A binder for this site must cover a largely helical patch of leucine, isoleucine and valine while accommodating charges of both signs beside it. Burying nonpolar surface is generally favorable, but taking water away from a charge is costly unless it finds a partner. The target is a DUF1659 domain-containing protein from Clostridium, possibly one domain of it, and the binder is a nanobody. Every structure and outcome here comes from computer prediction, with nothing measured in the lab.

Target: MAATLTDNKLVIRYKVGVNEAGRDIFKQQTLKNINPEVTDEKLVEISDLVAAVLDYSVAAVRKDQSFALSR

Starting nanobody: QVQLQESGGGLVQAGGSLRLSCAASGNTSAILRAGWYRQAPGKEREFVAAIFEYDITNYADSVKGRFTISRDNAKNTVYLQMNSLKPEDTAVYYCASLSKKYWGQGTQVTVSS

Structure prediction before any mutation:
């Protein structure tokens, strides 16, 4: 049984503001086709930089991976 | 010291294309984290595109699908390919080294309708 990575995505959730009711407003961005050699530590660092250029703060960072199974 | 020099701006008709270049001098790490910003008259500078380690890229929603940022490490140069240009893309475009916090002098892009 072998698993082959077929998808590697960085998902960043941002806090972009506060509404009139005092609740946080969030947005999400998915960066596709991330090189699987990138370490988790580096992905978090890059997420912080992406948020900074957009003038948002990071609420959550996640890595989504998909694998194809073969015999 | 890092210096950034933009080139490739000009006047183009709507629907046209331009390719901006940003040549960095000095330290080769100057473009490890690099970006393009733009400022239209009477507006604040806004983010356009960025490129990071492992060629991870990010785009402003207004340019996604039309603009492509890329990098040639051997030439220490960052590019912005701008396709399907619109009059609202008219601005001075600035190259930035995000790791060194340097800006270029800017290059004017004018898109006529």
């Amino acid at each position: 049984m072998a698993a082959t990575l077929t998808d590697n995505k960085l998902v960043i959730r941002y806090k972009v503001g506060v509404n009139e009711a005092g609740r946080d407003i969030f947005k999400q961005q998915t960066l596709k086709n991330i090189n699987p050699e990138v370490t988790d530590e580096k992905l978090v660092e890059i997420s912080d930089l992406v948020a900074a250029v957009l003038d948002y703060s990071v609420a959550a960072v996640r890595k989504d991976q998909s694998f194809a199974l073969s015999r | 010291q890092v210096q950034l020099q933009e080139s490739g701006g000009g006047l183009v008709q709507a629907g046209g294309s331009l390719r901006l270049s940003c040549a960095a001098s000095g330290n080769t790490s100057a473009i490890l984290r690099a970006g393009w910003y733009r400022q239209a008259p009477g507006k604040e500078r806004e983010f356009v595109a960025a490129i990071f380690e492992y060629d991870i890229t990010n785009y402003a929603d207004s340019v996604k699908g039309r603009f492509t940022i890329s990098r040639d490490n051997a030439k220490n140069t960052v590019y912005l390919q701008m396709n399907s240009l619109k009059p609202e893309d008219t601005a001075v475009y600035y190259c930035a080294s995000l790791s060194k916090k340097y800006w270029g002098q800017g290059t004017q892009v004018t898109v006529s309708s």

Numbering is sequential along each chain, not by an antibody scheme. Each variant is compared with the parent sequence, the best design so far.

## Variant 1: Positions 53 and 58

E53D and N58V, both in the binder's CDR2 loop, make the modelled interaction much stronger. The shorter Asp53 keeps the salt bridge to target Lys42. Val58 gives up asparagine's hydrogen bond to target Gln29, but retains target Val50 and adds Leu54. Binder Phe52 shifts from target Ile46 toward Val53. Valine plausibly suits these nonpolar surroundings better, though either mutation may contribute. Both are carried forward.

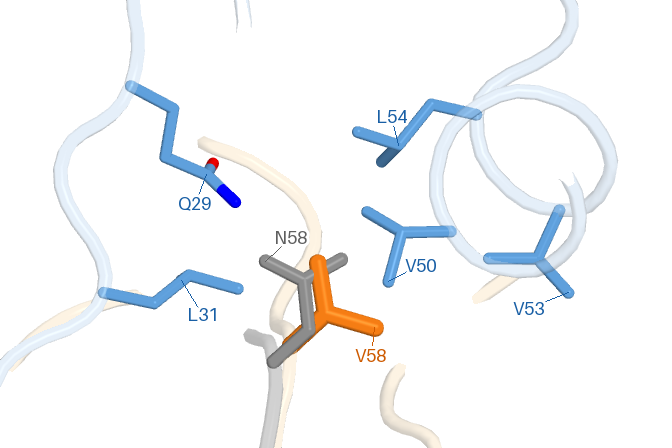
N58V near target Gln29, Val50 and Leu54, with the old side chain gray, the new one orange and target residues blue. Here and below, any dashes link polar atoms that lie close in one sampled model; the description keeps to bonds found in a majority of the models.

## Variant 2: Positions 98 and 99

In CDR3, L98D and S99V are predicted to improve binding. Leu98 only grazes target Val53, and Asp98 has no stable contact. Val99, unlike serine, brushes target Leu49, Ala52 and Val53, while binder Lys100 gains a hydrogen bond to the backbone of target Ala52. Binder Val58 trades target Leu54 for Leu31. CDR3 seems to fit the helix better, and both mutations are kept.

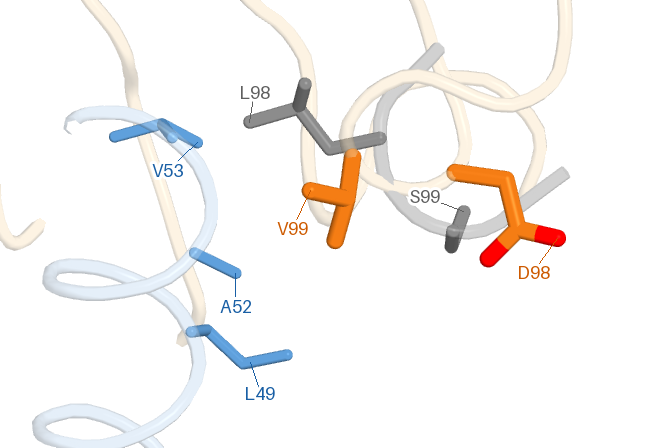
L98D and S99V beside target Leu49, Ala52 and Val53, with the old binder laid onto the new pose.

## Variant 3: Positions 53 and 54

The predicted effect of D53Q with Y54T is strongly negative. Thr54 still meets target Val38 and Lys42, as tyrosine does, but neutral Gln53 loses the salt bridge to that lysine. Binder Arg33 also loses its bridge to target Glu45. Lost charge pairing is a likely cause, and the parent sequence stands.

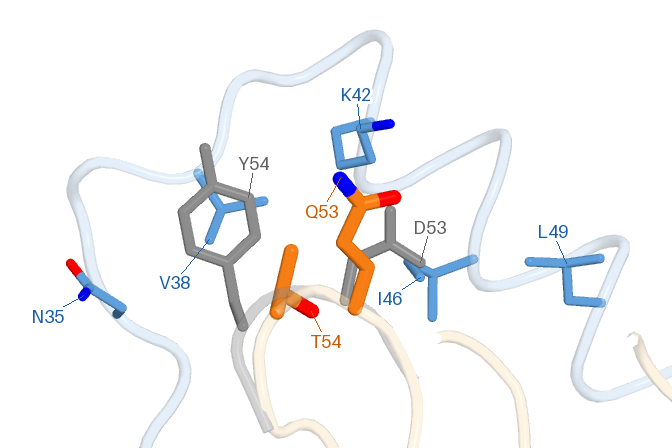
D53Q and Y54T near target Val38, Lys42 and Ile46.

## Variant 4: Positions 52 and 58

With F52W and V58I, the modelled interaction gets much weaker. Trp52 covers target Leu49, Val50 and Val53 just as phenylalanine does. Ile58 keeps target Val50 but loses Leu31, and binder Asp53 leaves target Ile46. These modest changes hardly explain the drop, though extra bulk may disturb the fit. Neither mutation is kept.

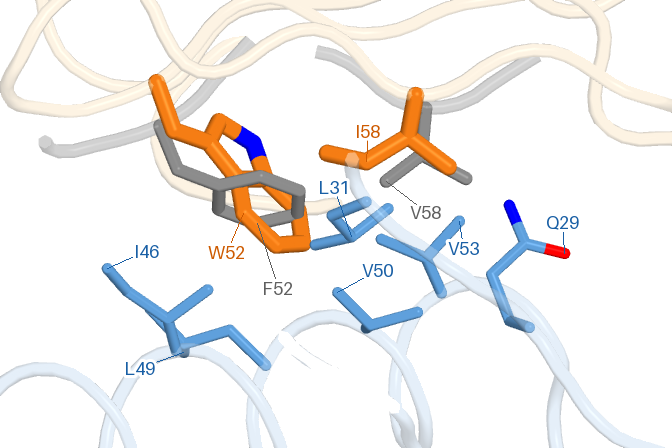
F52W and V58I against target Leu31, Leu49, Val50 and Val53.

## Variant 5: Positions 30 and 33

The CDR1 pair A30S and R33D is predicted to be helpful. Position 30 has no stable contact before or after. Arg33 bridges to target Glu45 and rests on Leu49, but also lies near the target's positive Lys42. Asp33 gives all this up and merely grazes target Val53. Binder Leu32 now covers target Leu49, and binder Val99 settles onto target Ala52 and Val53. Reduced repulsion and better packing may outweigh the lost bridge. Both mutations join the parent sequence.

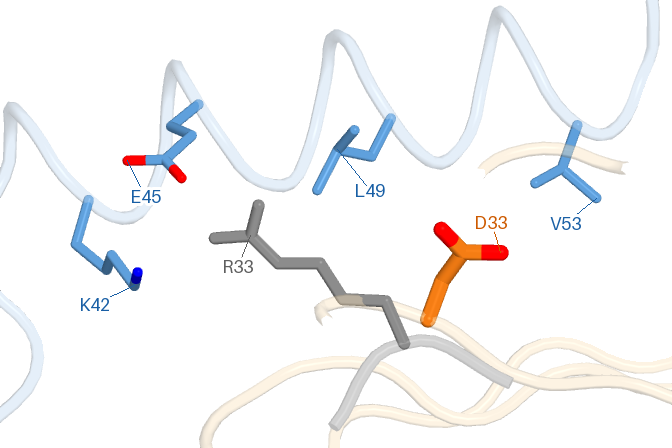
R33D with target Lys42, Glu45, Leu49 and Val53.

## Variant 6: Positions 59 and 100

Y59F and K100N are predicted to impair binding. Either ring at position 59 only skims target Gln29. In the parent sequence, Lys100 now lies against target Val53, hydrogen bonds to its backbone and pairs with target Asp55. Short, neutral Asn100 retains just a faint touch on that valine, which probably accounts for the loss. The pair is dropped.

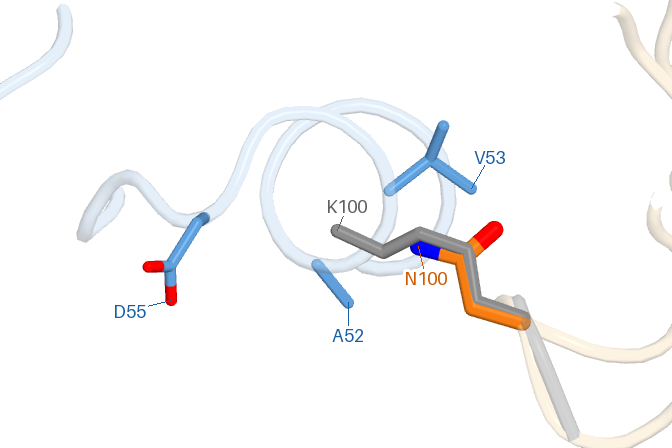
K100N beside target Ala52, Val53 and Asp55.

## Variant 7: Positions 50 and 57

Combining A50P and T57Y is predicted to be very harmful. Pro50 sits more firmly than alanine on target Val53, while Tyr57, like threonine, scarcely reaches target Leu31. However, the binder's framework Phe47 loses target Val53, and binder Val58 loses target Val50. Proline's constrained backbone may displace its neighbors. The parent sequence is unchanged.

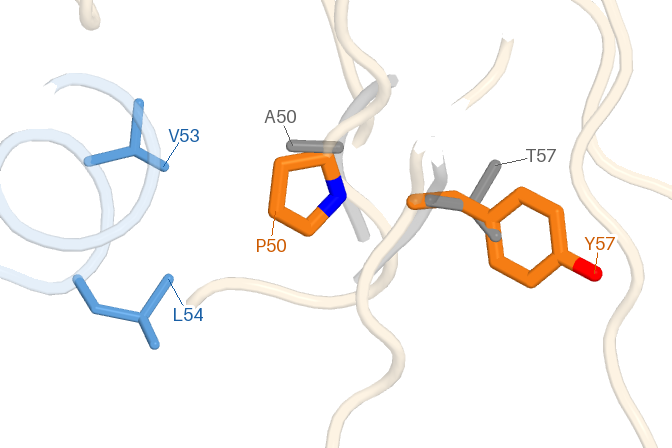
A50P and T57Y with target Val53 and Leu54.

## Variant 8: Positions 52 and 99

F52M with V99L makes the modelled interaction far weaker. Met52 reaches the same target residues as phenylalanine: Ile46, Leu49, Val50 and Val53. Leu99 exchanges target Val53 for Leu49, which binder Leu32 no longer covers. A flexible chain may replace a flat ring poorly, or Leu99 may crowd the binder's Leu32. Neither is retained.

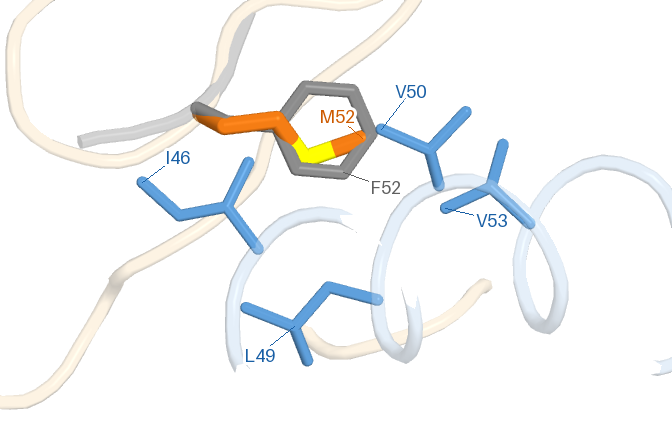
F52M against target Ile46, Leu49, Val50 and Val53.

## Variant 9: Positions 56 and 58

I56Y and V58F have a strongly negative predicted effect. Tyr56 keeps target Ile34 and Ile46 and adds Leu31; Phe58 keeps target Leu31 and Val50 and adds Gln29. The contacts alone do not explain the result, but the rings may be too large for spaces that suit compact, branched side chains. Both are discarded.

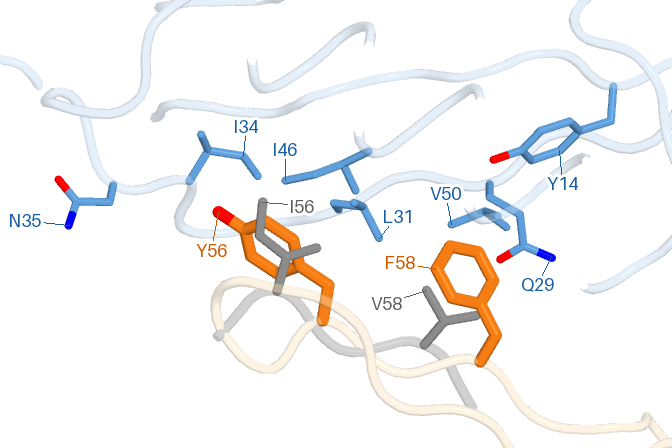
I56Y and V58F among target Gln29, Leu31, Ile34, Ile46 and Val50.

## Variant 10: Positions 52 and 99

F52H and V99I are predicted to impair binding severely. Ile99 keeps valine's contacts and adds target Leu49, which binder Leu32 loses. His52 holds target Leu49 and Val50 but misses Ile46 and Val53. A smaller, more polar ring probably matches this nonpolar helix face poorly. The parent sequence stays.

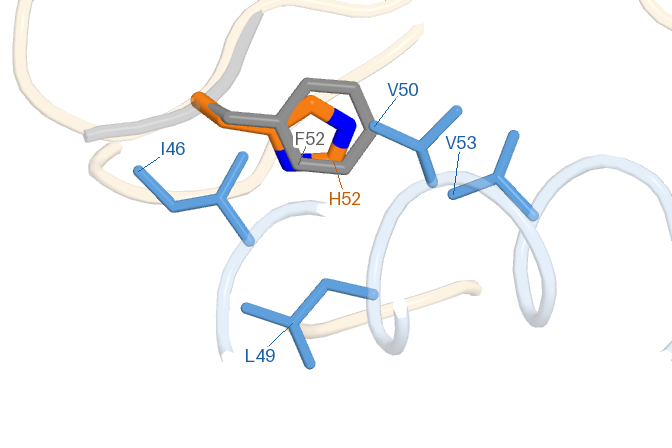
F52H facing target Ile46, Leu49, Val50 and Val53.

## Variant 11: Positions 54 and 100

After Y54L and K100S, the modelled interaction is much weaker. Leu54 stays on target Val38 but swaps Lys42 for Ile46. Ser100 makes no lasting contact, forfeiting lysine's hydrogen bond and salt bridge, and binder Val58 leaves target Leu31 and Val50. The damage appears to involve both loops, and neither mutation is kept.

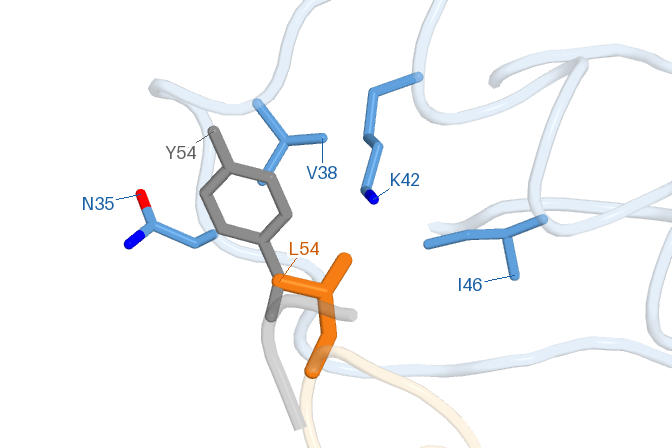
Y54L near target Val38, Lys42 and Ile46.

## Variant 12: Positions 56 and 100

I56Y together with K100I is predicted to be very harmful. The binder cannot be placed reliably, so its new contacts are unknown. Ile100 lacks the charge to pair with target Asp55, and Tyr56 may fit poorly where isoleucine meets target Ile34 and Ile46. The variant is set aside.

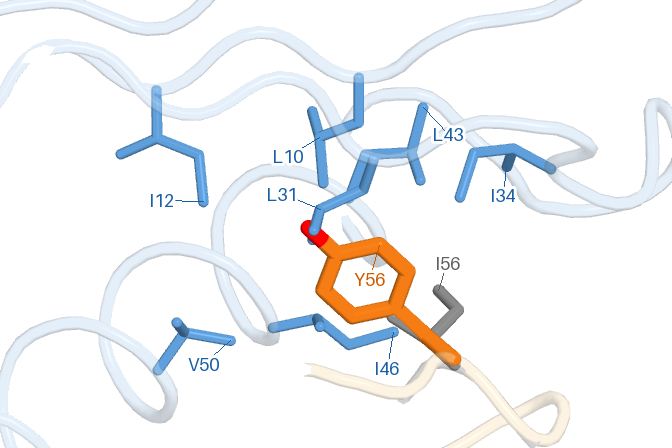
I56Y near target Leu31, Ile34 and Ile46, with the variant laid onto the parent's pose.

## Variant 13: Positions 52 and 53

For F52V and D53A, the predicted effect is strongly negative. Val52 reaches target Leu49 and Val50 but no longer Ile46 or Val53, and Ala53 cannot bridge to target Lys42. Binder Leu32 and Val99 also lose packing. Reduced nonpolar cover and the missing charge could both contribute. The pair is rejected.

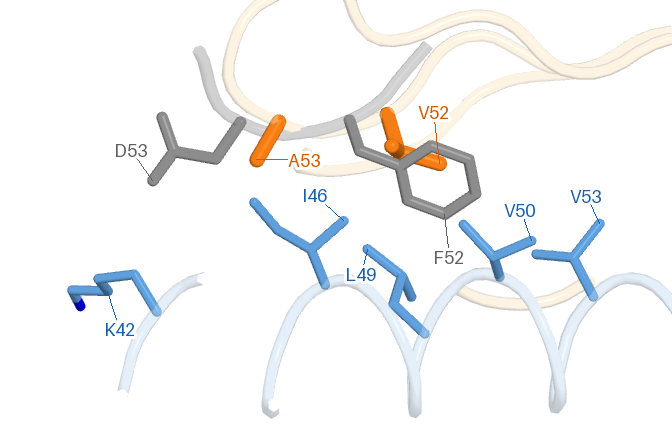
F52V and D53A with target Lys42, Ile46, Leu49, Val50 and Val53.

## Variant 14: Positions 58 and 100

V58L and K100N greatly weaken the modelled interaction. Leu58 meets target Gln29 and Leu54 in place of Leu31 and Val50. Asn100 keeps the hydrogen bond to target Val53 but loses the salt bridge. Variant 6 shares K100N and suffers less, suggesting that leucine adds its own cost. Neither mutation goes forward.

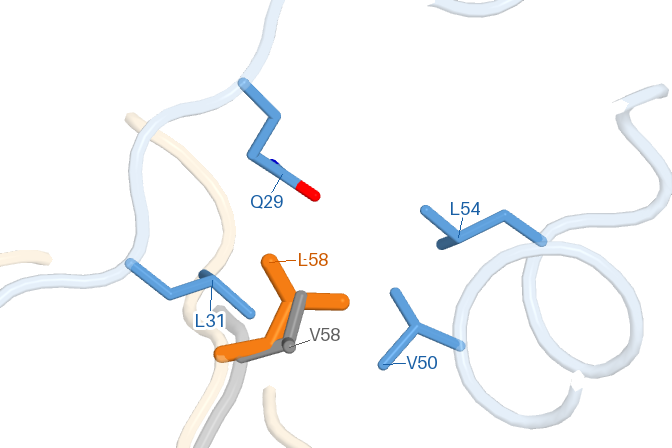
V58L among target Gln29, Leu31, Val50 and Leu54.

## Variant 15: Positions 32 and 56

L32S and I56N are predicted to impair binding greatly. Ser32 still contacts target Leu49, but Asn56 leaves target Ile34 and Ile46 for Leu31, which binder Val58 loses. A polar amide is probably a poor substitute for isoleucine against these hydrocarbon side chains. The parent sequence is retained.

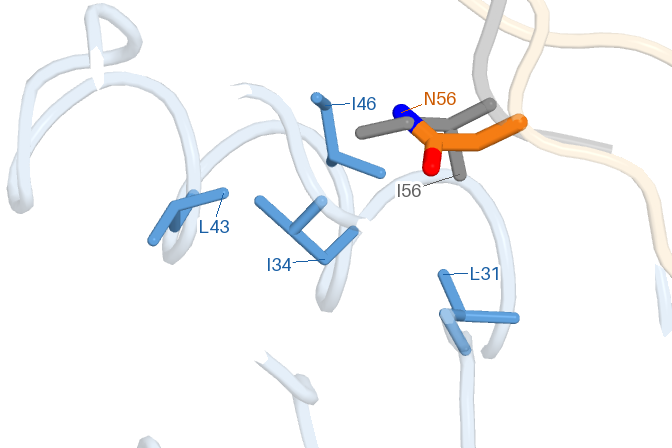
I56N near target Leu31, Ile34 and Ile46.

## Variant 16: Positions 32 and 53

L32Y with D53E is predicted to be harmless, leaving the interaction about the same. Tyr32 loses leucine's contact with target Leu49. Glu53 preserves the bridge to target Lys42, although it approaches the target's negative Glu45. Either acid seems acceptable, and the leucine contact may be dispensable. With no gain, neither mutation is adopted.

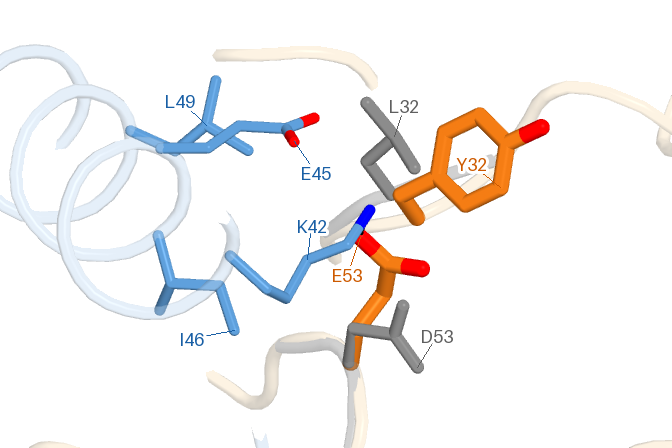
L32Y and D53E with target Lys42, Glu45 and Leu49.

## What the target favors

The best design is variant 5, which carries A30S, R33D, E53D, N58V, L98D and S99V. Its interface is confidently modelled, and its predicted binding is far better than that of the starting nanobody.

Final nanobody: QVQLQESGGGLVQAGGSLRLSCAASGNTSSILDAGWYRQAPGKEREFVAAIFDYDITVYADSVKGRFTISRDNAKNTVYLQMNSLKPEDTAVYYCASDVKKYWGQGTQVTVSS

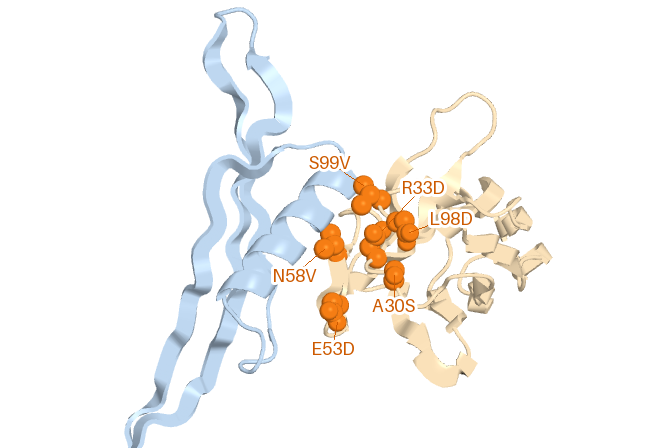
The final complex, with the target pale blue, the binder pale orange and side chains that differ from the start as orange spheres.

Because mutations come in pairs, preferences at single positions are inferences. The predictions favor a closely fitted nonpolar center, with binder Phe52 across target Ile46, Leu49, Val50 and Val53. Around it they favor compact, branched binder side chains: Ile56 on target Ile34 and Ile46, Val58 on target Leu31 and Val50, and Val99 on target Ala52 and Val53. Binder Phe47 and Tyr54 add aromatic packing.

At the edges, they favor an acid at binder position 53 for target Lys42, and lysine at position 100 for target Asp55 and the nearby backbone. They argue against removing those charges, placing arginine near target Lys42, replacing the central phenylalanine, enlarging binder positions 56 and 58 or making them polar, and possibly putting proline at binder position 50.